Researcher: The target is an HTH LytTR-type domain-containing protein from Paenibacillus psychroresistens, or possibly one domain of it.

Target sequence: MRGVNLRIRALRNSKKKESFLIEEGDITHLSIHGKTVSIHIGSDEFILPTSFDDWVKCLEPLGLTQVDRNCAVINNKIRNIDLDDLKVYFVDRISHDSKYATISNARFSGLKDSLKNMLHKNKQSKLE

Starting minibinder, 70 residues: MTKEEIKDEIEEYKLAQEISEDILEQLIEARKKEKSEEEKKEIDKWIDTRKEFISGYVNKQAELIKELNQ

Predicted structure:
């Protein structure tokens, strides 16, 4: 949402149904495990009801890339890519604890150039 | 599906409806404040998408309630 920054009510992953407002502009990626849809803000994780495909469509105006059947990344949050392990990172300095999204082998050849271009663009913007 | 699984799914769609109604309200307010005709047109698309999701969630709840009562 380029002109609109939505606040999304989401749930904590680890306990009773306490809700939280998250800022759309802070989201790094979405994932699904089983039936649980997760919204990620860096290392923080929240859950959303219903289907992953609905939320991908909802957040599409932010610019996102589905890197796996079960995972989509927000394009302007990509900070690093490990091309050997096919991992997208959201921090400049990768550590063992850094969160990542895995690019499926099936999708990588079709996504490789676009992901590299997004990474280059994002790194240039931060320096500016 | 077990009856408990059906009940859980109804609650999931009810929450999805509530969250989508929250988003819709924000979009309607953003539309009111927007002066750019191009941006209004984009917000209208996002509003239409949200209304479609809400309608789908309402319909799915009705289907599940019917199934629960069989």
């Amino acid at each position: 949402m380029r002109g609109v920054n939505l606040r999304i009510r989401a749930l904590r992953n680890s306990k009773k149904k306490e809700s939280f407002l998250i800022e759309e502009g802070d989201i790094t990626h979405l994932s699904i495990h089983g039936k649980t849809v997760s919204i990620h803000i860096g290392s923080d994780e929240f859950i959303l009801p219903t289907s992953f495909d609905d939320w991908v469509k909802c957040l599409e105006p932010l610019g996102l890339t589905q890197v796996d059947r079960n995972c989509a990344v927000i394009n302007n949050k990509i900070r690093n890519i490990d091309l050997d392990d096919l991992k997208v990172y959201f921090v400049d300095r990768i550590s063992h604890d850094s969160k990542y999204a895995t690019i499926s082998n099936a999708r990588f050849s079709g996504l490789k150039d676009s992901l590299k271009n997004m990474l280059h663009k994002n790194k240039q913007s931060k320096l500016e | 599906m077990t009856k408990e699984e059906i009940k859980d799914e109804i609650e999931e769609y009810k929450l999805a409806q509530e969250i989508s109604e929250d988003i819709l309200e924000q979009l309607i307010e953003a539309r009111k404040k927007e002066k750019s005709e191009e941006e209004k047109k984009e917000i209208d698309k996002w509003i239409d998408t949200r209304k479609e999701f809400i309608s789908g969630y309402v319909n799915k709840q009705a289907e599940l309630i019917k199934e629960l009562n069989q």

Where does the binder sit?

Modeller: It covers the target's loop and strand from V4 to L11, a loop carrying P49 and T50, and helical residues including D54, W55 and C58. Binder helix 1 lies along the strand and loops, while helix 2 mainly meets the helical part. Every structure and binding effect here is computed, not measured.

Researcher: Call the best design so far the baseline. Does the binder mutant with Q to W at position 26 and L to W at position 27 show enhanced affinity over it?

Modeller: No, predicted affinity is diminished. Both tryptophans touch target L6, but position 26 trades its hydrogen bond to the target backbone at R7 for one at N5. Farther away, binder Y57 loses its hydrogen bonds to target T50 and D54, suggesting that the bulky rings disturb the wider fit.

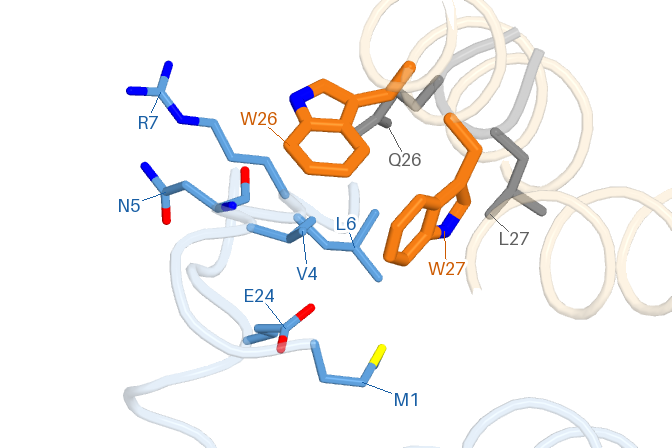
Q to W at position 26 and L to W at position 27, old side chains gray and new ones orange, with target residues including N5, L6 and R7 in blue. The close-ups each come from a single predicted structure, whose polar contacts are dashed; the text goes by what most predictions agree on, which may be fewer bonds.

Researcher: How does L to N at position 15 with A to I at position 16 compare with the baseline?

Modeller: It falls far short in predicted affinity and cannot be placed reliably. Binder L15 normally rests against target L11 and P49, and binder A16 against target P49 and T50. Polar asparagine may weaken the nonpolar contact, or branched isoleucine may crowd the loop.

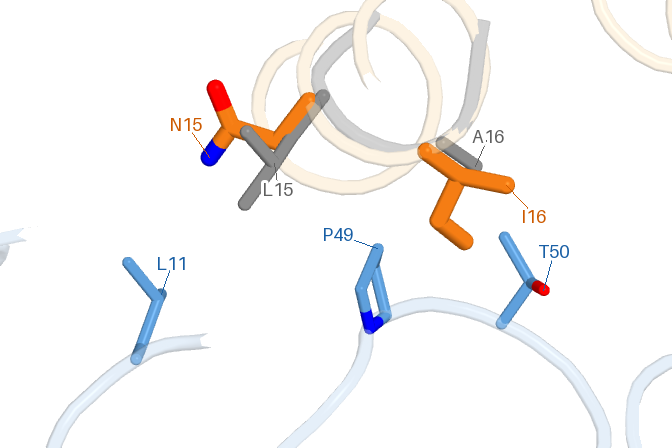
L to N at position 15 and A to I at position 16, overlaid on the baseline pose near target L11, P49 and T50.

Researcher: Does E to K at position 42 improve binding?

Modeller: No, predicted binding is on a par. Neither side chain keeps a lasting contact with the target, which probably explains why reversing the charge matters little. The mutation is not kept.

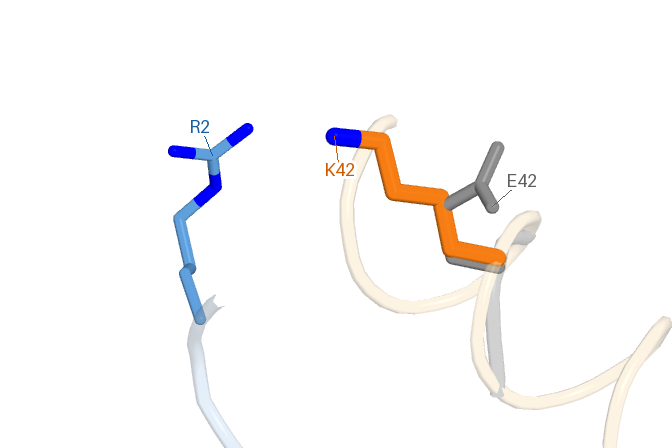
E to K at position 42, with target R2.

Researcher: E to P at position 12, I to T at position 19 and I to V at position 43 would together impair recognition. True?

Modeller: True, modelled recognition is severely impaired. Binder P12 only grazes target P49, and proline can disrupt a helix. Binder T19 gains a hydrogen bond to the backbone of target R9 but loses target P49. Binder E18 also loses its salt bridge to R9, and binder Y13 leaves target T50. Position 43 stays off the interface.

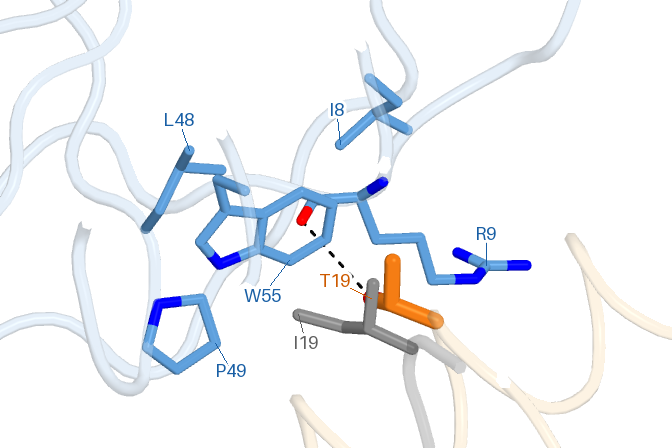
I to T at position 19, with target R9, P49 and W55.

Researcher: Describe binding with Y to M at position 13, E to D at position 18 and R to E at position 50.

Modeller: It is predicted to be much weaker, with no dependable arrangement. The original residues meet target T50, R9 and C58, respectively. Aspartate may be too short for the salt bridge, and binder E50 may repel target D54, but these effects cannot be separated.

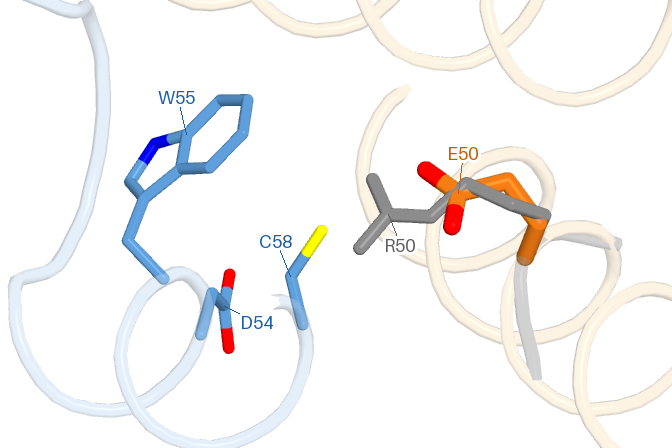
R to E at position 50, overlaid on the baseline pose near target D54, W55 and C58.

Researcher: Does Y to N at position 13 with A to L at position 16 enhance affinity?

Modeller: No, computed affinity is greatly diminished, and the mutant's placement is uncertain. Both original residues lie against target T50. Removing an aromatic ring while enlarging the alanine plausibly spoils the fit around that loop.

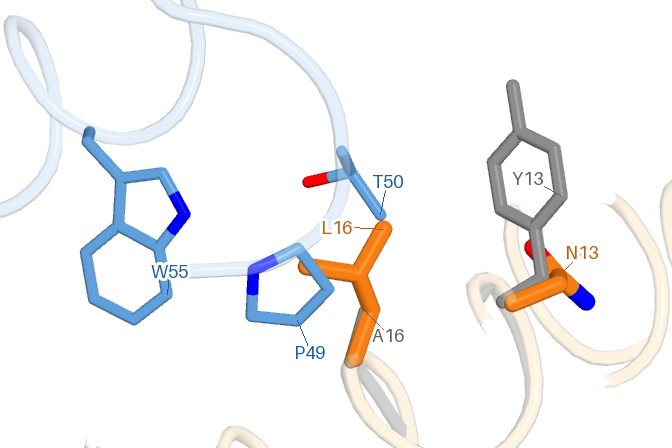
Y to N at position 13 and A to L at position 16, overlaid on the baseline pose near target P49, T50 and W55.

Researcher: How does I to V at position 19 with I to N at position 43 compare?

Modeller: It falls short of the baseline in predicted affinity. Valine, a carbon smaller, still touches target R9 and W55 but no longer reaches P49. Binder N43 has no stable target contact, though a polar residue there might unsettle the binder's own fold.

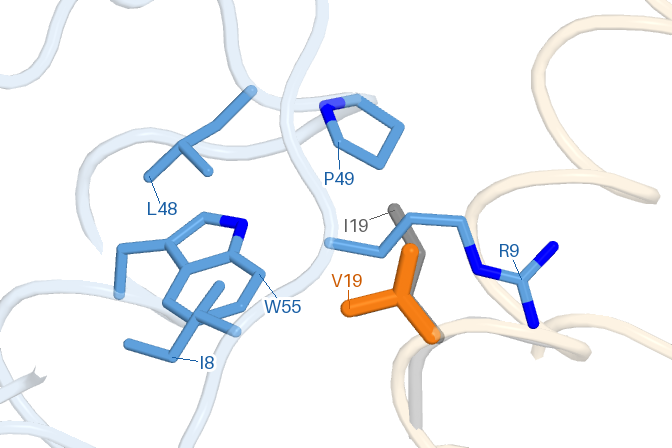
I to V at position 19, with target R9, P49 and W55.

Researcher: Does D to E at position 22 with A to M at position 30 improve binding?

Modeller: Yes, predicted binding improves, and this mutant becomes the baseline. Binder E22 keeps the salt bridge to target R9 with a longer side chain. Methionine extends alanine's contact with target V4 to R2 and L6. Either an easier reach or the added surface could be responsible.

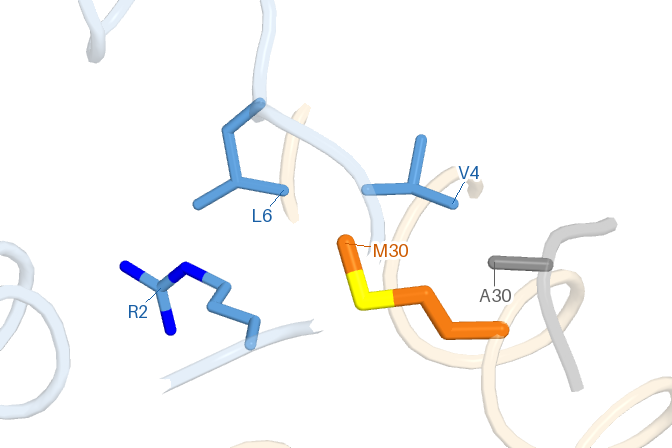
A to M at position 30, with target R2, V4 and L6.

Researcher: M to A at position 30, E to K at position 42 and F to L at position 53 would impair recognition. True?

Modeller: Not true; recognition is predicted to improve. The restored alanine touches only target V4, which binder I43 and W46 now also meet. Leucine keeps phenylalanine's contact with target D54 but gives up K57. Helix 2 may settle better, though no mutation can take sole credit. All three join binder E22 in the new baseline.

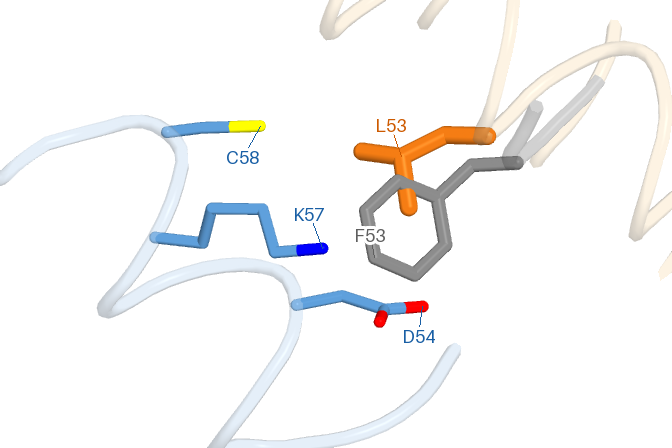
F to L at position 53, with target D54, K57 and C58.

Researcher: Describe binding with I to S at position 19, E to D at position 22 and I to F at position 23.

Modeller: It is modelled as far weaker, without a trustworthy placement. In the baseline, both isoleucines press against target W55, and binder E22 pairs with target R9. Serine may leave a hollow in that nonpolar patch, while phenylalanine may overfill it.

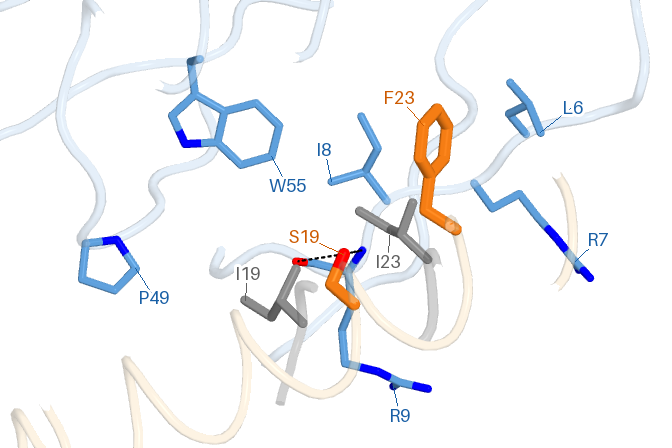
I to S at position 19 and I to F at position 23, with target I8, R9, P49 and W55.

Researcher: Does E to L at position 11 with I to R at position 19 enhance affinity?

Modeller: No, predicted affinity is sharply diminished, and no clear binding mode emerges. Binder E11 only brushes target K16, so the arginine is the likelier cause. It would bring a positive charge beside target R9, where isoleucine covers target P49 and W55.

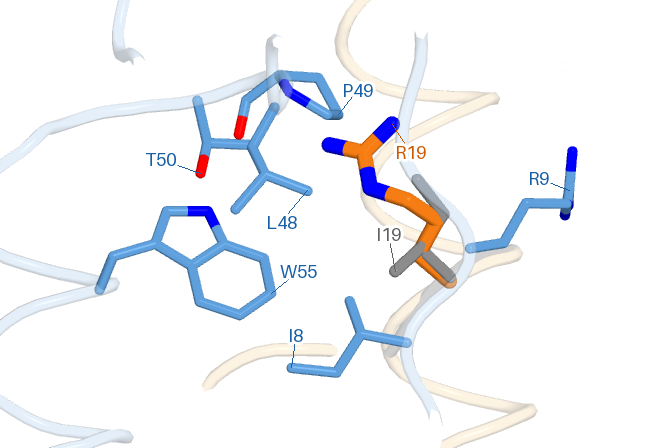
I to R at position 19, overlaid on the baseline pose near target R9, P49 and W55.

Researcher: How does the mutant with E to L at position 11, E to I at position 18 and Y to D at position 57 compare?

Modeller: Its computed affinity falls far short, and its position is unresolved. Isoleucine cannot replace the salt bridge from binder E18 to target R9. Binder Y57 leans on target T50 and hydrogen-bonds to target D54, which an aspartate might instead repel.

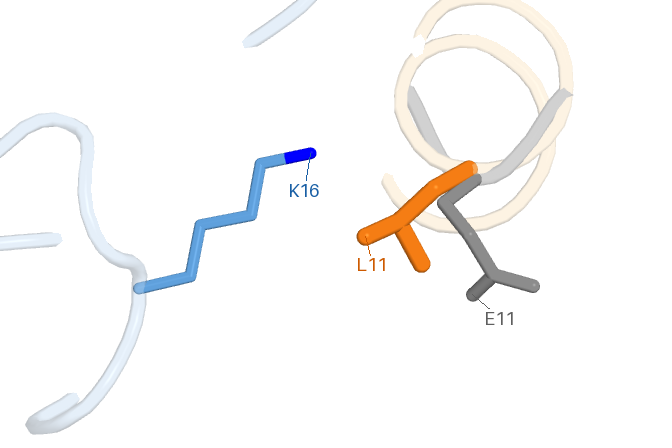
E to L at position 11, overlaid on the baseline pose near target K16.

Researcher: Does Q to F at position 26 improve binding?

Modeller: No, predicted binding declines steeply, leaving no reliable complex. Glutamine lies along target L6 and R7 and hydrogen-bonds to the R7 backbone. Phenylalanine's ring cannot make that bond, and since this is the only mutation, the strand edge appears to need a slender polar partner.

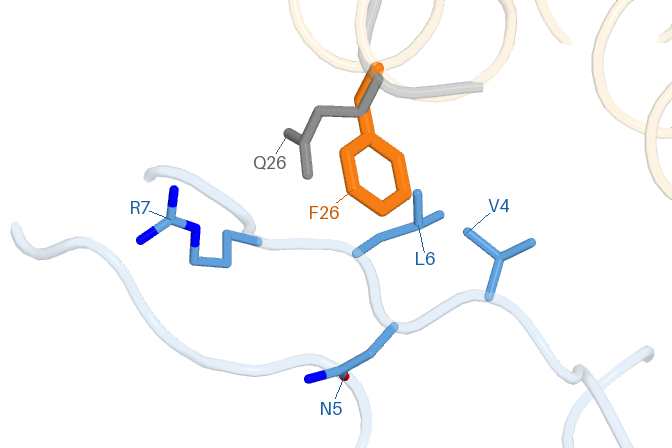
Q to F at position 26, overlaid on the baseline pose near target L6 and R7.

Researcher: E to D at position 22 with L to V at position 53 would impair recognition. True?

Modeller: True, recognition is predicted to suffer. Binder D22 still pairs with target R9, and binder V53 still touches target D54. However, binder I23 moves from target I8 to L6, and binder T49 loses target K57. The shorter side chains may seat the helices less well.

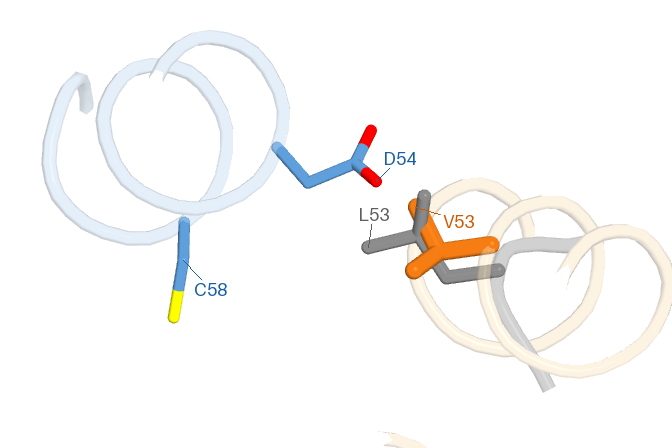
L to V at position 53, with target D54 and C58.

Researcher: Describe binding with A to M at position 16 and R to K at position 50.

Modeller: It is expected to be much weaker than the baseline's. Methionine retains target P49 and T50, and lysine retains target C58, yet binder Y57 comes away from target T50 and binder T49 from target K57. Extra bulk at position 16 may wedge the surfaces apart, although lysine could contribute.

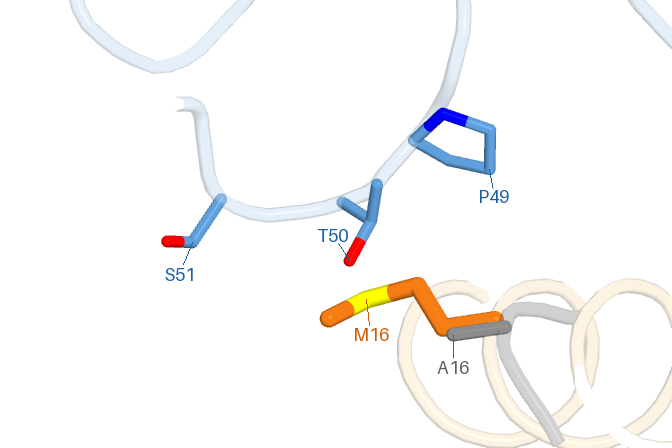
A to M at position 16, with target P49, T50 and S51.

Researcher: Does E to Q at position 18 with Q to I at position 26 enhance affinity?

Modeller: No, modelled affinity is greatly diminished, and the new contacts cannot be trusted. The first mutation removes a charge that pairs with target R9, and the second removes the amide that bonds to the target backbone at R7. Both plausibly loosen the hold on the strand.

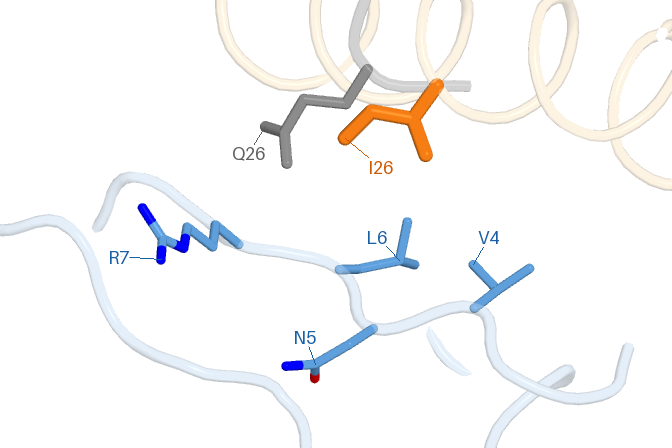
Q to I at position 26, with target V4, N5, L6 and R7.

Researcher: How does D to E at position 8 compare?

Modeller: It matches the baseline closely in predicted affinity and is not carried forward. The charge is unchanged, and neither residue consistently reaches the target.

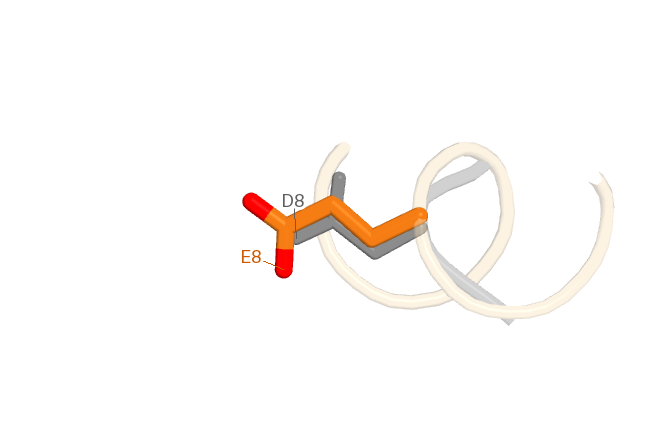
D to E at position 8, with no target residue near enough to draw.

Researcher: Do E to D at position 18, Q to W at position 26 and R to F at position 50 together improve binding?

Modeller: No, predicted binding declines greatly, and the binder shifts. Position 18 loses its salt bridge to target R9, and position 26 its hydrogen bond to target R7. Phenylalanine touches target L6 as well as C58, binder E39 and K42 bond to the backbone of target V4, and binder K45 pairs with target E60. These gains apparently cannot replace the original hold on the strand.

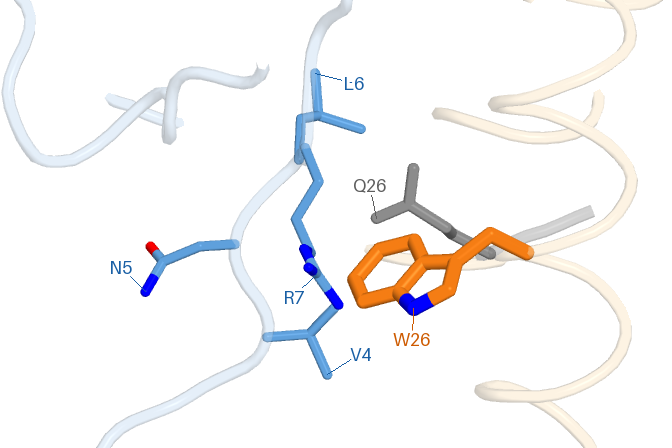
Q to W at position 26, with target V4, N5, L6 and R7.

Researcher: R to L at position 50 would impair recognition. True?

Modeller: Not true; predicted recognition improves, and the mutation is kept. Leucine retains the contact with target C58. Binder W46 leaves target R2, reaches target L6 and hydrogen-bonds to the backbone of C58, while binder I23 also gains L6. A compact, uncharged side chain seems to let its neighbours close in.

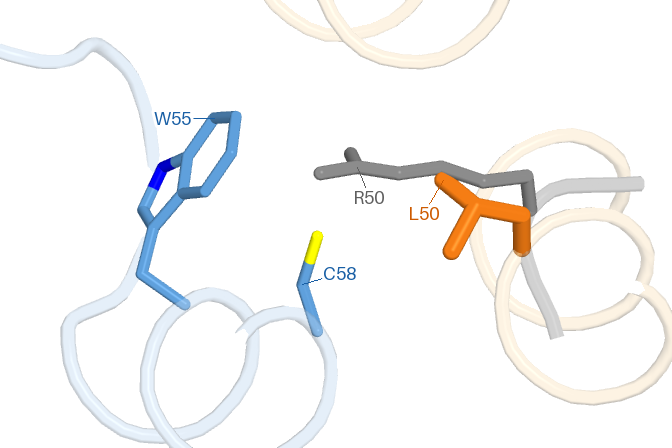
R to L at position 50, with target W55 and C58.

Researcher: Which design is best overall?

Modeller: That mutant, which is predicted to bind far better than the start and has a confidently modelled interface. It carries D to E at position 22, E to K at position 42, R to L at position 50 and F to L at position 53.

Final sequence: MTKEEIKDEIEEYKLAQEISEEILEQLIEARKKEKSEEEKKKIDKWIDTLKELISGYVNKQAELIKELNQ

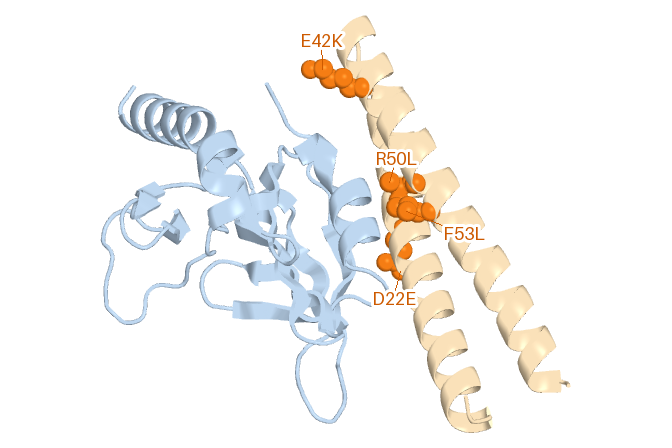
The whole final complex, with the target pale blue, the binder pale orange and side chains that differ from the start as orange spheres.

Researcher: What does this target want from a binder?

Modeller: Along the strand, the predictions favor polar partners: glutamates at binder positions 18 and 22 for target R9, and glutamine at 26 for the backbone of target R7. Beside these they favor a closely fitted nonpolar face, with binder L15 and a small A16 against target P49, and binder I19 and I23 over target W55.

On helix 2 they favor leucine at 50 against target C58, the only gain traced to a single mutation. Around it, binder W46 and Y57 combine ring contacts with hydrogen bonds to target C58 and D54, respectively, and binder L53 touches both. The support for binder E22 and L53 comes only from combined mutations.

The predictions argue against enlarging binder position 16, shrinking or charging 19, shortening or neutralizing the acid at 18, putting hydrophobic bulk at 26, and bringing acids near target D54, though among these only position 26 is tested alone. The lone mutations away from the interface, at binder positions 8 and 42, make little predicted difference.